Redesigning a minibinder for a Streptomyces dimerization domain protein

The target is a pyrroline-5-carboxylate reductase dimerization domain-containing protein from Streptomyces, and the sequence used may be just one domain of it.

Target sequence: MANRSATVIRAVRPQDRAEALAGLQVADDRVVVRVIAGVGISEVRQTLATSAPIVRAIPLPTVREPCSVTVTYPSHPIPDGLFDRLGGALPVADEAAFNVFSALTGTLTTHYWYLATLSDWAARQGIPSEEAERYVRSLFQGVGRSLGDGTRSLQQLAGDHETPYGSNERIRTTWFDTANTETLTKALDAHLAHLT

The site is a largely hydrophobic patch of strands, loops and a helix, bordered by arginines. An 82-residue minibinder lies against it with its first two helices.

Starting binder: NEEREEFLEIMKEFLDVFLEILEEAEENGFSEEDYEELYNIYYILIMMYDLVVESGDFTDEELDEAYSYRLEIREEYKALIQ

Predicted starting complex, target first:
Amino acid sequence: MANRSATVIRAVRPQDRAEALAGLQVADDRVVVRVIAGVGISEVRQTLATSAPIVRAIPLPTVREPCSVTVTYPSHPIPDGLFDRLGGALPVADEAAFNVFSALTGTLTTHYWYLATLSDWAARQGIPSEEAERYVRSLFQGVGRSLGDGTRSLQQLAGDHETPYGSNERIRTTWFDTANTETLTKALDAHLAHLT
Amino acid sequence: NEEREEFLEIMKEFLDVFLEILEEAEENGFSEEDYEELYNIYYILIMMYDLVVESGDFTDEELDEAYSYRLEIREEYKALIQ
Repeated sequence: MANRSATVIRAVRPQDRAEALAGLQVADDRVVVRVIAGVGISEVRQTLATSAPIVRAIPLPTVREPCSVTVTYPSHPIPDGLFDRLGGALPVADEAAFNVFSALTGTLTTHYWYLATLSDWAARQGIPSEEAERYVRSLFQGVGRSLGDGTRSLQQLAGDHETPYGSNERIRTTWFDTANTETLTKALDAHLAHLT
Repeated sequence: NEEREEFLEIMKEFLDVFLEILEEAEENGFSEEDYEELYNIYYILIMMYDLVVESGDFTDEELDEAYSYRLEIREEYKALIQ
């Protein structure tokens, strides 16, 4: 009966693949979901002895809200339905698009490190560390809420807080110069090349 | 009903795969891919647990089952990243 839905997630090291997968049978009425970057569907199918649909997925962690988006490829109603309940499925057009989103997901801890750098700087100016961290967390929680306004581009959101010669404009133009912007995009390009 | 039972079965499947990867990696050494997969499975299961609690649709027995899966994966993941 094809009315059941089932999910099998499998990670297999190259040297273990034949032996480990020989014991794992995936029925044709199931869907295989893989949550790993850098391993394409063709490679997974060569490793698994199945004709079942294979869907790649990368969840985006959320703190407390059902707005987490999980990028998937290809679209399939069973995992899409699951991830829609969890905060949203974002099916993408091809594996190249999937890999781009995978690279973007990798910026998460870079952003946390940016926030830690701001907090550490404030502490070096004499602010107690607990107060510095509390303030930085509060400031960027507000930024996070503003991102929910889908009627404004990211650049418009930034511009809403920039007055001529103000602190926001001074810091942005000092730090986001051409060289530093290119360093960021070069890091993303290099990582995308590793995922492809 | 069947949808709730299937949801809990999927949660258990994620937990079982997590434990299999962890056991294999402990025996054979952790790769970058192992850490990434363990991280992703952990978060999927936590999000599924949050849905179980927030939906209000599950029986007390089903909540206990989901909690046991959440408890086990959380303890194993915390030990992994220490």

At the start, the binder's Phe14, Ile44, Met47, Met48 and Leu51 together cover the target's Ile9, Pro59, Leu82, Phe83 and Leu86. All structures here are predicted, and the verdicts on binding are computed from them rather than measured. Each step mutates the best design so far and is compared with it.

Step 1. Tyr43Leu + Ile46Gln, in the binder's second helix, is predicted to be beneficial, and both mutations stay. Tyr43 rested on the target's Pro61, while Leu43 touches Pro59 as well, so a compact aliphatic group may fit these proline rings better. Neither residue at position 46 makes a consistent contact. The binder's Glu32 also gains a hydrogen bond to target His194. The mutations arrive together, so the credit cannot be divided.

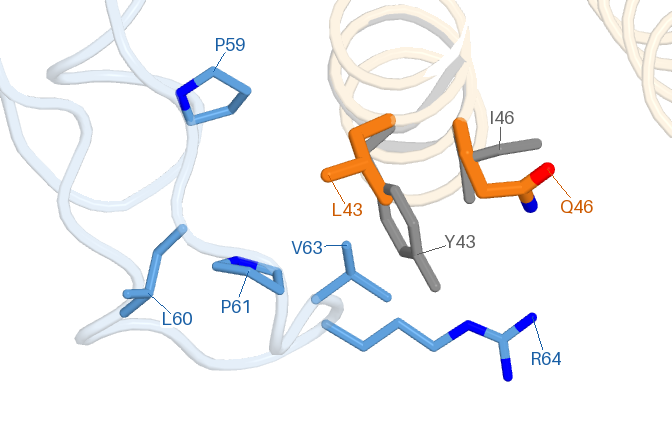
Tyr43Leu + Ile46Gln near target Pro59, Pro61 and Val63, with old side chains in gray, new ones in orange and target residues in blue. Throughout, dashed lines are the polar contacts of just the one model drawn; a bond that most other predictions lack is treated as absent in the text.

Step 2. Glu36Leu, in the same helix, ranks worse and is dropped. Glu36 lay against the target's Ile36, but leucine finds no lasting partner, and the hydrogen bond from binder Glu32 to target His194 disappears. A hydrophobic neighbor evidently does not guarantee that a hydrophobic replacement will reach it.

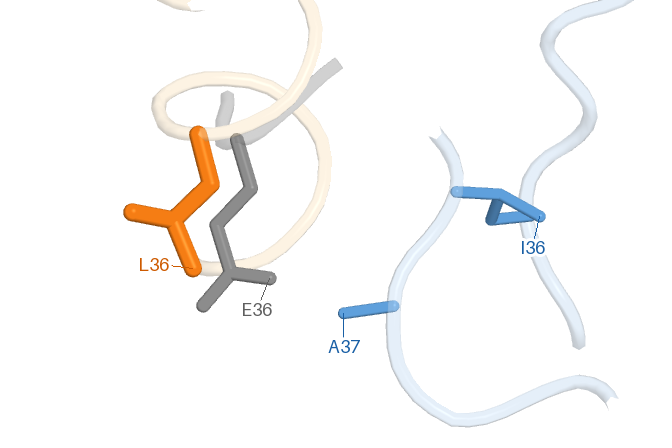
Glu36Leu beside target Ile36 and Ala37.

Step 3. Glu33Arg is predicted to be neutral and is not kept. Near the start of the second helix, Glu33 only grazed the target's Pro14 and Val39. Arginine lies against target Ile36 and Val39 and forms a salt bridge with target Glu43. These contacts bring no gain, perhaps because an exposed ion pair barely repays the cost of ordering a flexible side chain.

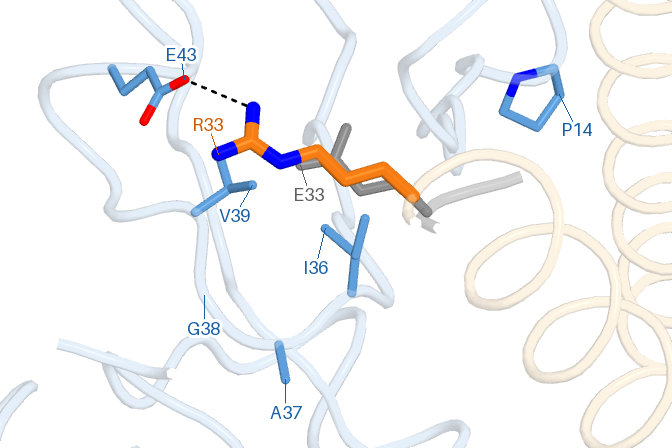
Glu33Arg with target Pro14, Ile36, Val39 and Glu43.

Step 4. With Met47Lys, predicted affinity increases, and the lysine is carried forward. Methionine, partway along the second helix, touched the target's Leu86. Lysine preserves that contact and adds hydrogen bonds to target Ser68 and the backbone of Leu60. It seems to suit a spot where hydrophobic surface meets a polar loop, offering a hydrocarbon stem to one and an amino group to the other.

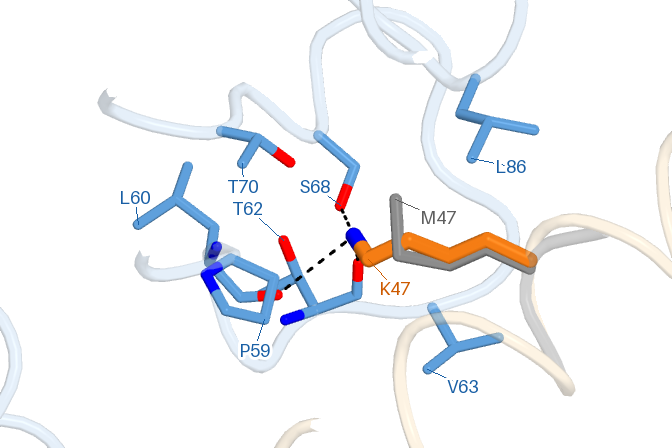
Met47Lys among target Leu60, Ser68 and Leu86.

Step 5. Glu13Asp, in the first helix, leaves the ranking essentially unchanged, so glutamate stays. Glu13 formed a salt bridge with the target's Arg30, whereas the shorter aspartate just brushes target Val8. That bridge appears to contribute little.

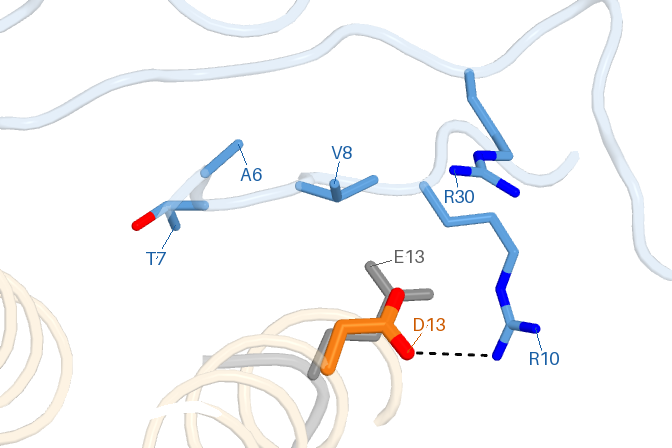
Glu13Asp near target Val8 and Arg30.

Step 6. Phe7Gln + Glu32Gln + Glu33Tyr + Glu37Trp ranks far lower and is discarded. The variant has no reliably predicted placement on the target, so only the old contacts can be read. The binder's Phe7 sat on target Leu82 and Arg85, Glu32 skimmed His194, Glu33 touched Ile36, and Glu37 touched Ala11 while pairing with Arg34. Losing an aromatic contact or a salt bridge could each hurt, but no single mutation can be blamed.

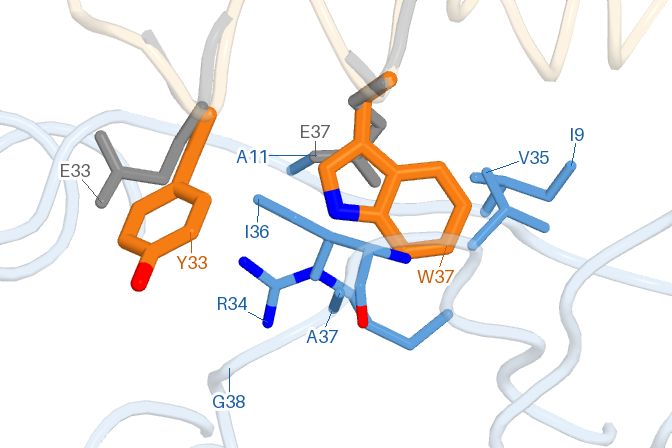
Glu37Trp and Glu33Tyr near target Ala11, Arg34 and Ile36, with the variant laid onto the earlier design's pose.

Step 7. The predicted effect of Asp50Tyr is positive, and it joins the best design so far. Late in the second helix, Asp50 hardly reached the target's Val63 and Arg64, while the tyrosine rests on both. The binder's Gln46 and Lys47 now meet target Val63 too, and its Ile44 reaches target Val35. A broad ring probably gives this loop a surface to settle against.

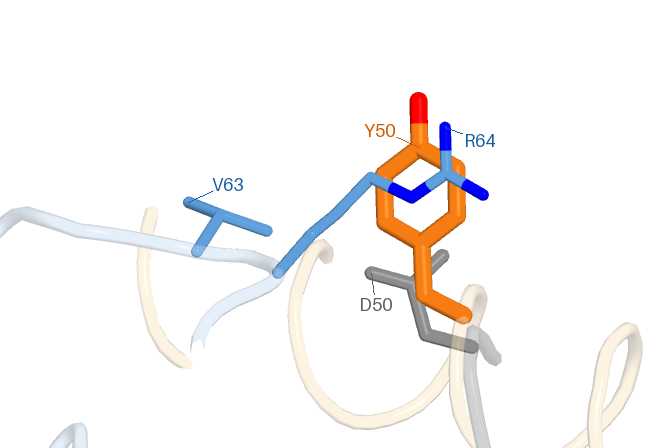
Asp50Tyr beside target Val63 and Arg64.

Step 8. Predicted affinity decreases sharply with Glu2Arg + Lys47Leu, and neither is kept. Binder position 2 stays clear of the target in both forms. Leu47 touches target Ser68 and Leu86 but cannot replace lysine's hydrogen bonds to Leu60 and Ser68. The binder's Gln46 and Tyr50 also leave target Val63, and its Glu54 loses a salt bridge to Arg64, although Tyr50 picks up Glu65. The contacts point to Lys47Leu as the likelier cause, though it is not tested alone.

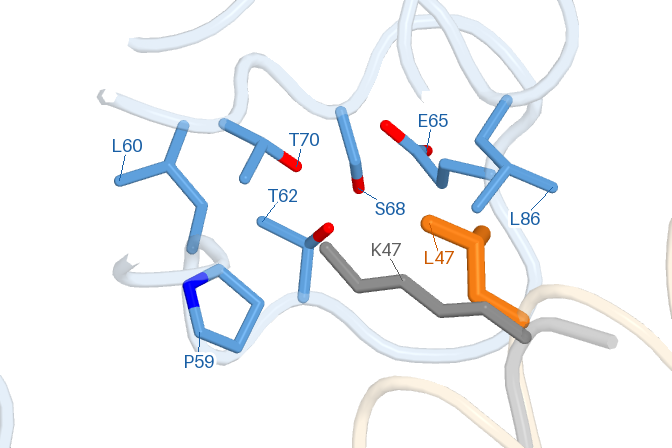
Lys47Leu with target Leu60, Ser68 and Leu86.

Step 9. Glu9Arg + Ile21Gln + Tyr39His + Glu54Trp is predicted to be strongly deleterious and is set aside. From the first helix, Arg9 gains a hydrogen bond to the backbone of target Arg10, and Gln21 touches target Ser5. In the second, His39 loses tyrosine's faint contacts, and Trp54 gives up the salt bridge to target Arg64 with nothing in return. The binder shifts, and its Lys47 loses a bond to the target's Ser68 backbone. The new contacts apparently cannot offset these losses, though the culprit is uncertain.

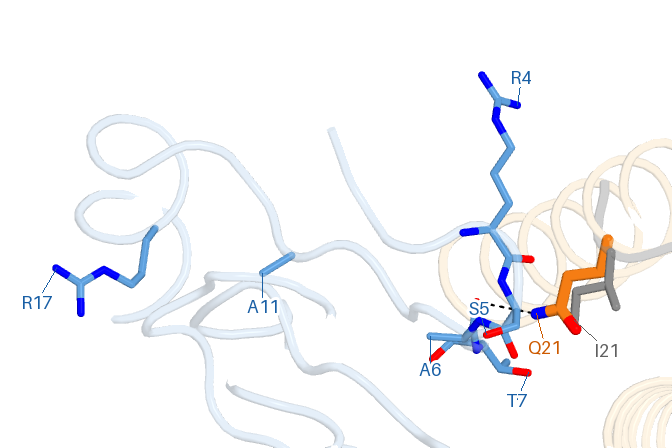
Ile21Gln near target Arg4, Ser5 and Thr7.

Step 10. Val17Thr + Leu43Tyr + Lys47Leu + Leu51Tyr ranks much worse, and the best design so far stands. Binder position 17 trades target Arg10 for Thr7. Tyr43 keeps the proline contacts and hydrogen bonds to the target's Thr62 backbone, while Tyr51 retains target Arg85 but loses Leu86. As in step 8, Leu47 lacks lysine's hydrogen bonds, and the binder's Gln46 and Tyr50 let go of target Val63. The repeat strengthens the suspicion about Lys47Leu without isolating it.

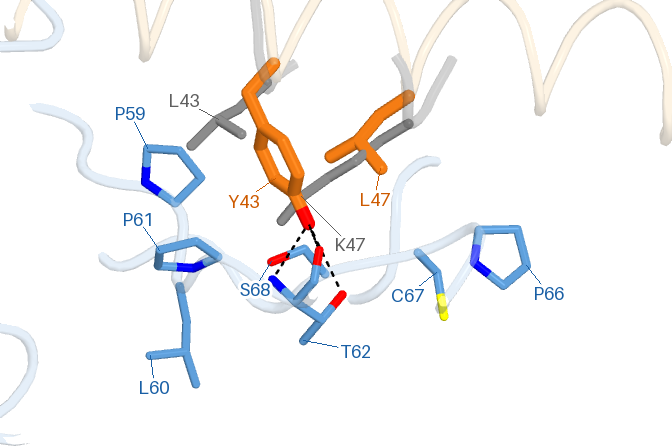
Lys47Leu and Leu43Tyr along target Pro59, Leu60, Pro61, Thr62 and Ser68.

Step 11. Glu37Met + Ile44Trp has a strongly negative predicted effect and is not adopted. Met37 stays on target Val35 and Ile36 and adds Ala11, but cannot pair with Arg34. Trp44 keeps isoleucine's target partners, Val35, Pro59 and Phe83, reaches Ala57, Ile58 and Leu86, and hydrogen bonds to Thr70. Yet the binder moves: its Phe7 and Leu51 leave target Arg85, and Lys47 loses the Leu60 backbone. The indole may be too bulky for this central position, though the lost salt bridge could matter as well.

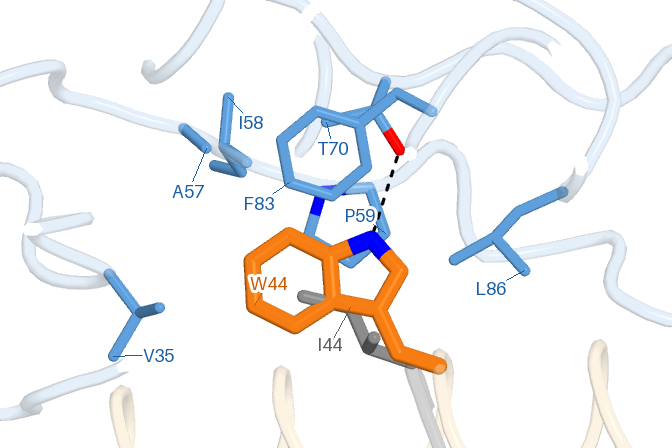
Ile44Trp among target Val35, Pro59, Thr70, Phe83 and Leu86.

Step 12. Glu24Ser makes no appreciable difference to predicted affinity and is left out. Near the end of the first helix, it exchanges a salt bridge with target Arg17 for hydrogen bonds to target Arg13 and Asp16. One set of peripheral polar contacts seems about as good as the other.

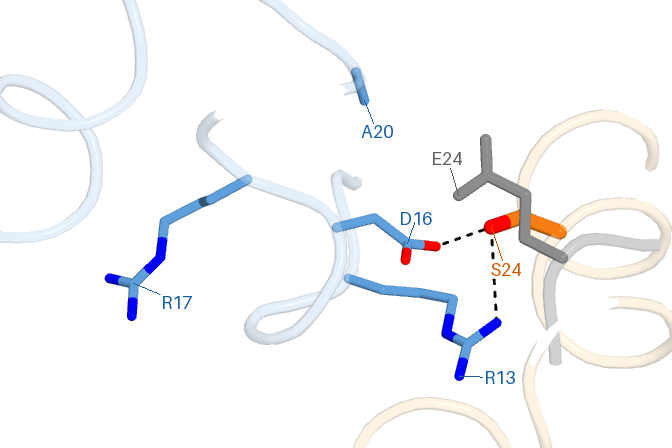
Glu24Ser with target Arg13, Asp16 and Arg17.

Step 13. Glu37Asp ranks lower, so glutamate remains. Aspartate touches target Ile36 and hydrogen bonds to its backbone, but loses the Arg34 salt bridge and the contact with Val35. The binder's Asn40 and Ile44 also come away from target Val35, despite new contacts for Leu43 and Lys47. Since the charge is unchanged, glutamate's extra reach is probably what counts.

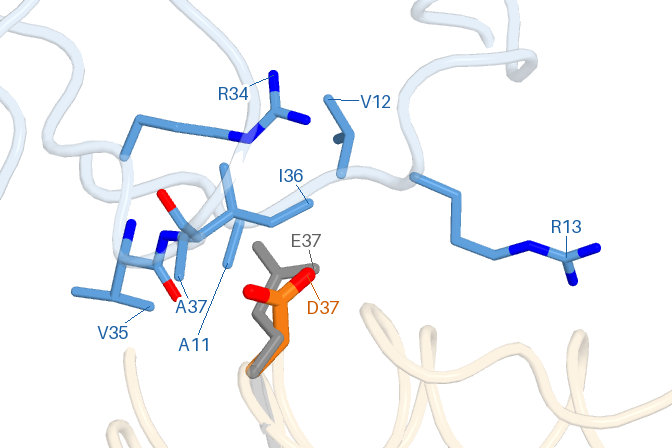
Glu37Asp beside target Arg34, Val35 and Ile36.

Step 14. For Glu20Asp, the predicted effect is neutral, and the mutation is not retained. Neither acid at this first-helix position holds a contact with the target, which fits the result.

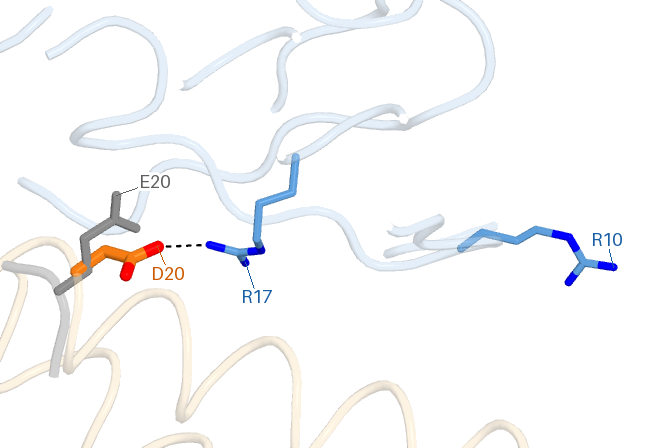
Glu20Asp near target Arg10 and Arg17.

Step 15. Val17Thr + Glu20Asp ranks higher and becomes the best design so far. Val17 lay on the target's Arg10. Thr17 instead sits against target Ser5, Ala6 and Thr7, hydrogen bonding to Thr7 and the Ala6 backbone, while Asp20 only skims Ser5. Glu20Asp alone was neutral, so threonine likely drives the gain: it is shaped like valine but offers a hydroxyl to this polar stretch. In step 10 it lacked these hydrogen bonds and came with other mutations that may have masked any benefit.

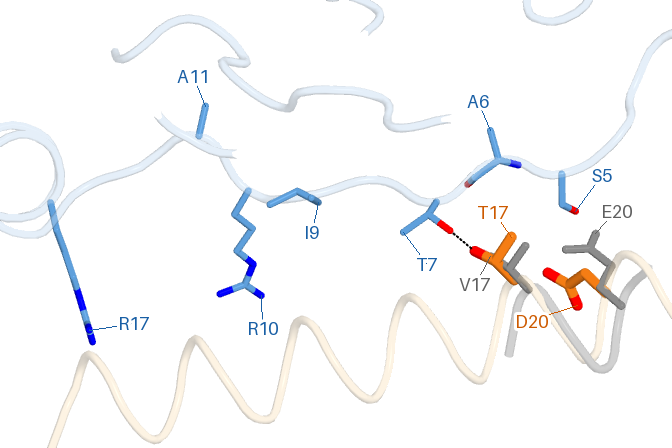
Val17Thr + Glu20Asp near target Ser5, Ala6, Thr7 and Arg10.

Step 16. Phe14Tyr + Glu32Ser is predicted to be highly deleterious and is rejected. Phe14, in the first helix, touched target Thr7 and Leu82, whereas Tyr14 meets Ile9 in a displaced pose. Ser32 loses the hydrogen bond to target His194, and the binder's Thr17 loses its bond to the Ala6 backbone. A new salt bridge from binder Asp34 to target Arg13 does not rescue the design. Tyrosine's hydroxyl may be unwelcome beside hydrophobic surface, but either mutation could be responsible.

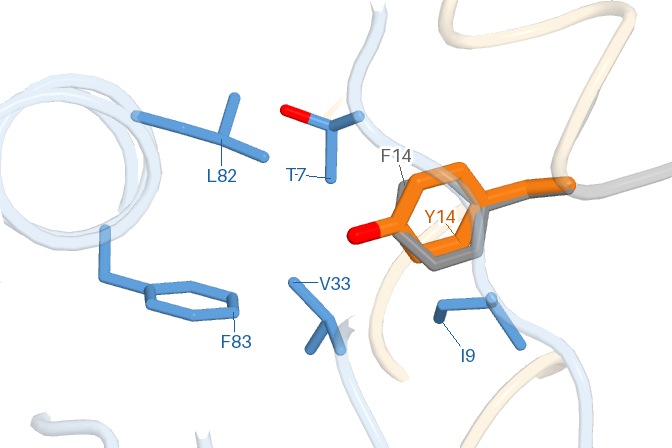
Phe14Tyr with target Thr7, Ile9 and Leu82, with the old binder laid onto the new pose.

Step 17. Glu2Arg + Glu24Asp + Ile41Asn + Glu54Asp ranks better, and all four are kept. Arg2 lies against target Arg17 despite their like charges, and Asp24 only grazes target Asn3. Asn41 loosens isoleucine's contact with target Val35, while Asp54 preserves the Arg64 salt bridge. The binder's Lys47 swaps a backbone hydrogen bond from target Ser68 to Thr62. These contacts do not clearly explain the gain, although the acceptance of Arg2 here further implicates Lys47Leu in step 8.

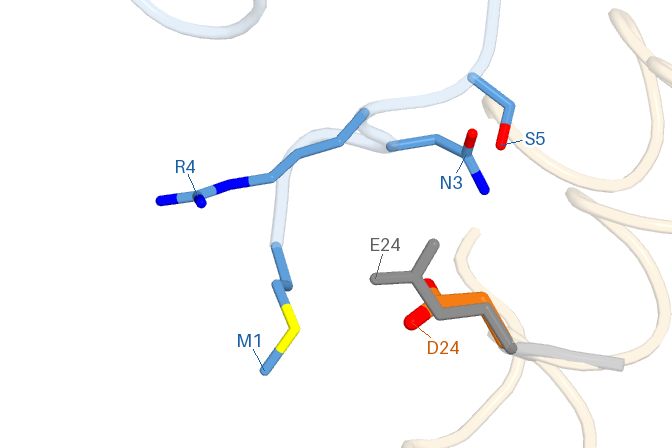
Glu24Asp near target Asn3, Arg4 and Ser5.

Step 18. With Tyr50Asp, predicted affinity decreases greatly, so tyrosine stays. Aspartate forms a salt bridge with the target's Arg64, but both it and the binder's Lys47 lose target Val63, and the pose shifts. This reversal of step 7 suggests that covering the loop is worth more here than matching its charge.

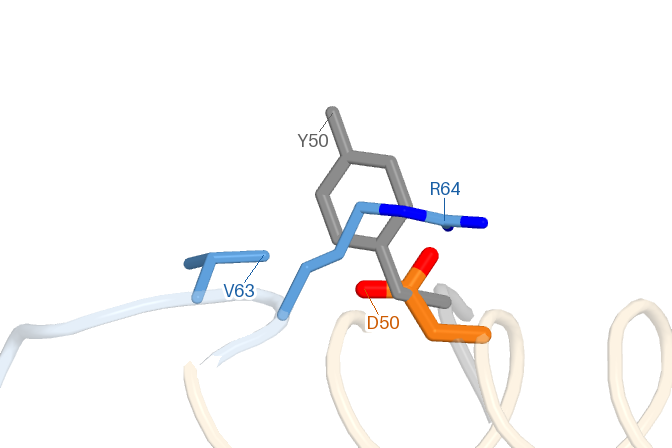
Tyr50Asp beside target Val63 and Arg64.

The best design overall comes from step 17. It ranks far above the start, has a confidently predicted interface, and carries Glu2Arg + Val17Thr + Glu20Asp + Glu24Asp + Ile41Asn + Tyr43Leu + Ile46Gln + Met47Lys + Asp50Tyr + Glu54Asp.

Final binder: NREREEFLEIMKEFLDTFLDILEDAEENGFSEEDYEELYNNYLILQKMYYLVVDSGDFTDEELDEAYSYRLEIREEYKALIQ

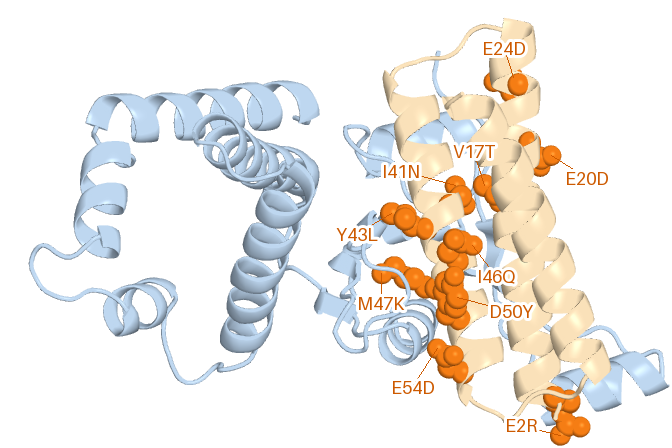
The whole final complex, with the target in pale blue, the binder in pale orange and side chains that differ from the start as orange spheres.

For this target, the predictions favor a hydrophobic center with well-placed polar groups around it. The binder's Phe7, Phe14, Ile44, Met48 and Leu51 cover the target's Leu82, Phe83 and Leu86, and Leu43 lies on Pro59 and Pro61, though none of these is tested alone. The clearest preferences are lysine at binder position 47, bonding to the target's Leu60 to Ser68 loop, and tyrosine at 50, covering Val63 and Arg64. Position 37 favors glutamate, long enough to reach target Arg34, and position 17 favors threonine, whose hydroxyl can meet Ala6 and Thr7. The best design also keeps an acid at 54 for target Arg64 and Glu32 for His194.

The predictions argue against aspartate at binder positions 37 and 50 and leucine at 36. Leucine at 47, tryptophan at 44 and tyrosine at 14 are suspect, though seen only in combinations. The swaps tried alone at 13, 20, 24 and 33 change little, and extra contacts are a poor trade when the modelled binder shifts and loses those it already had.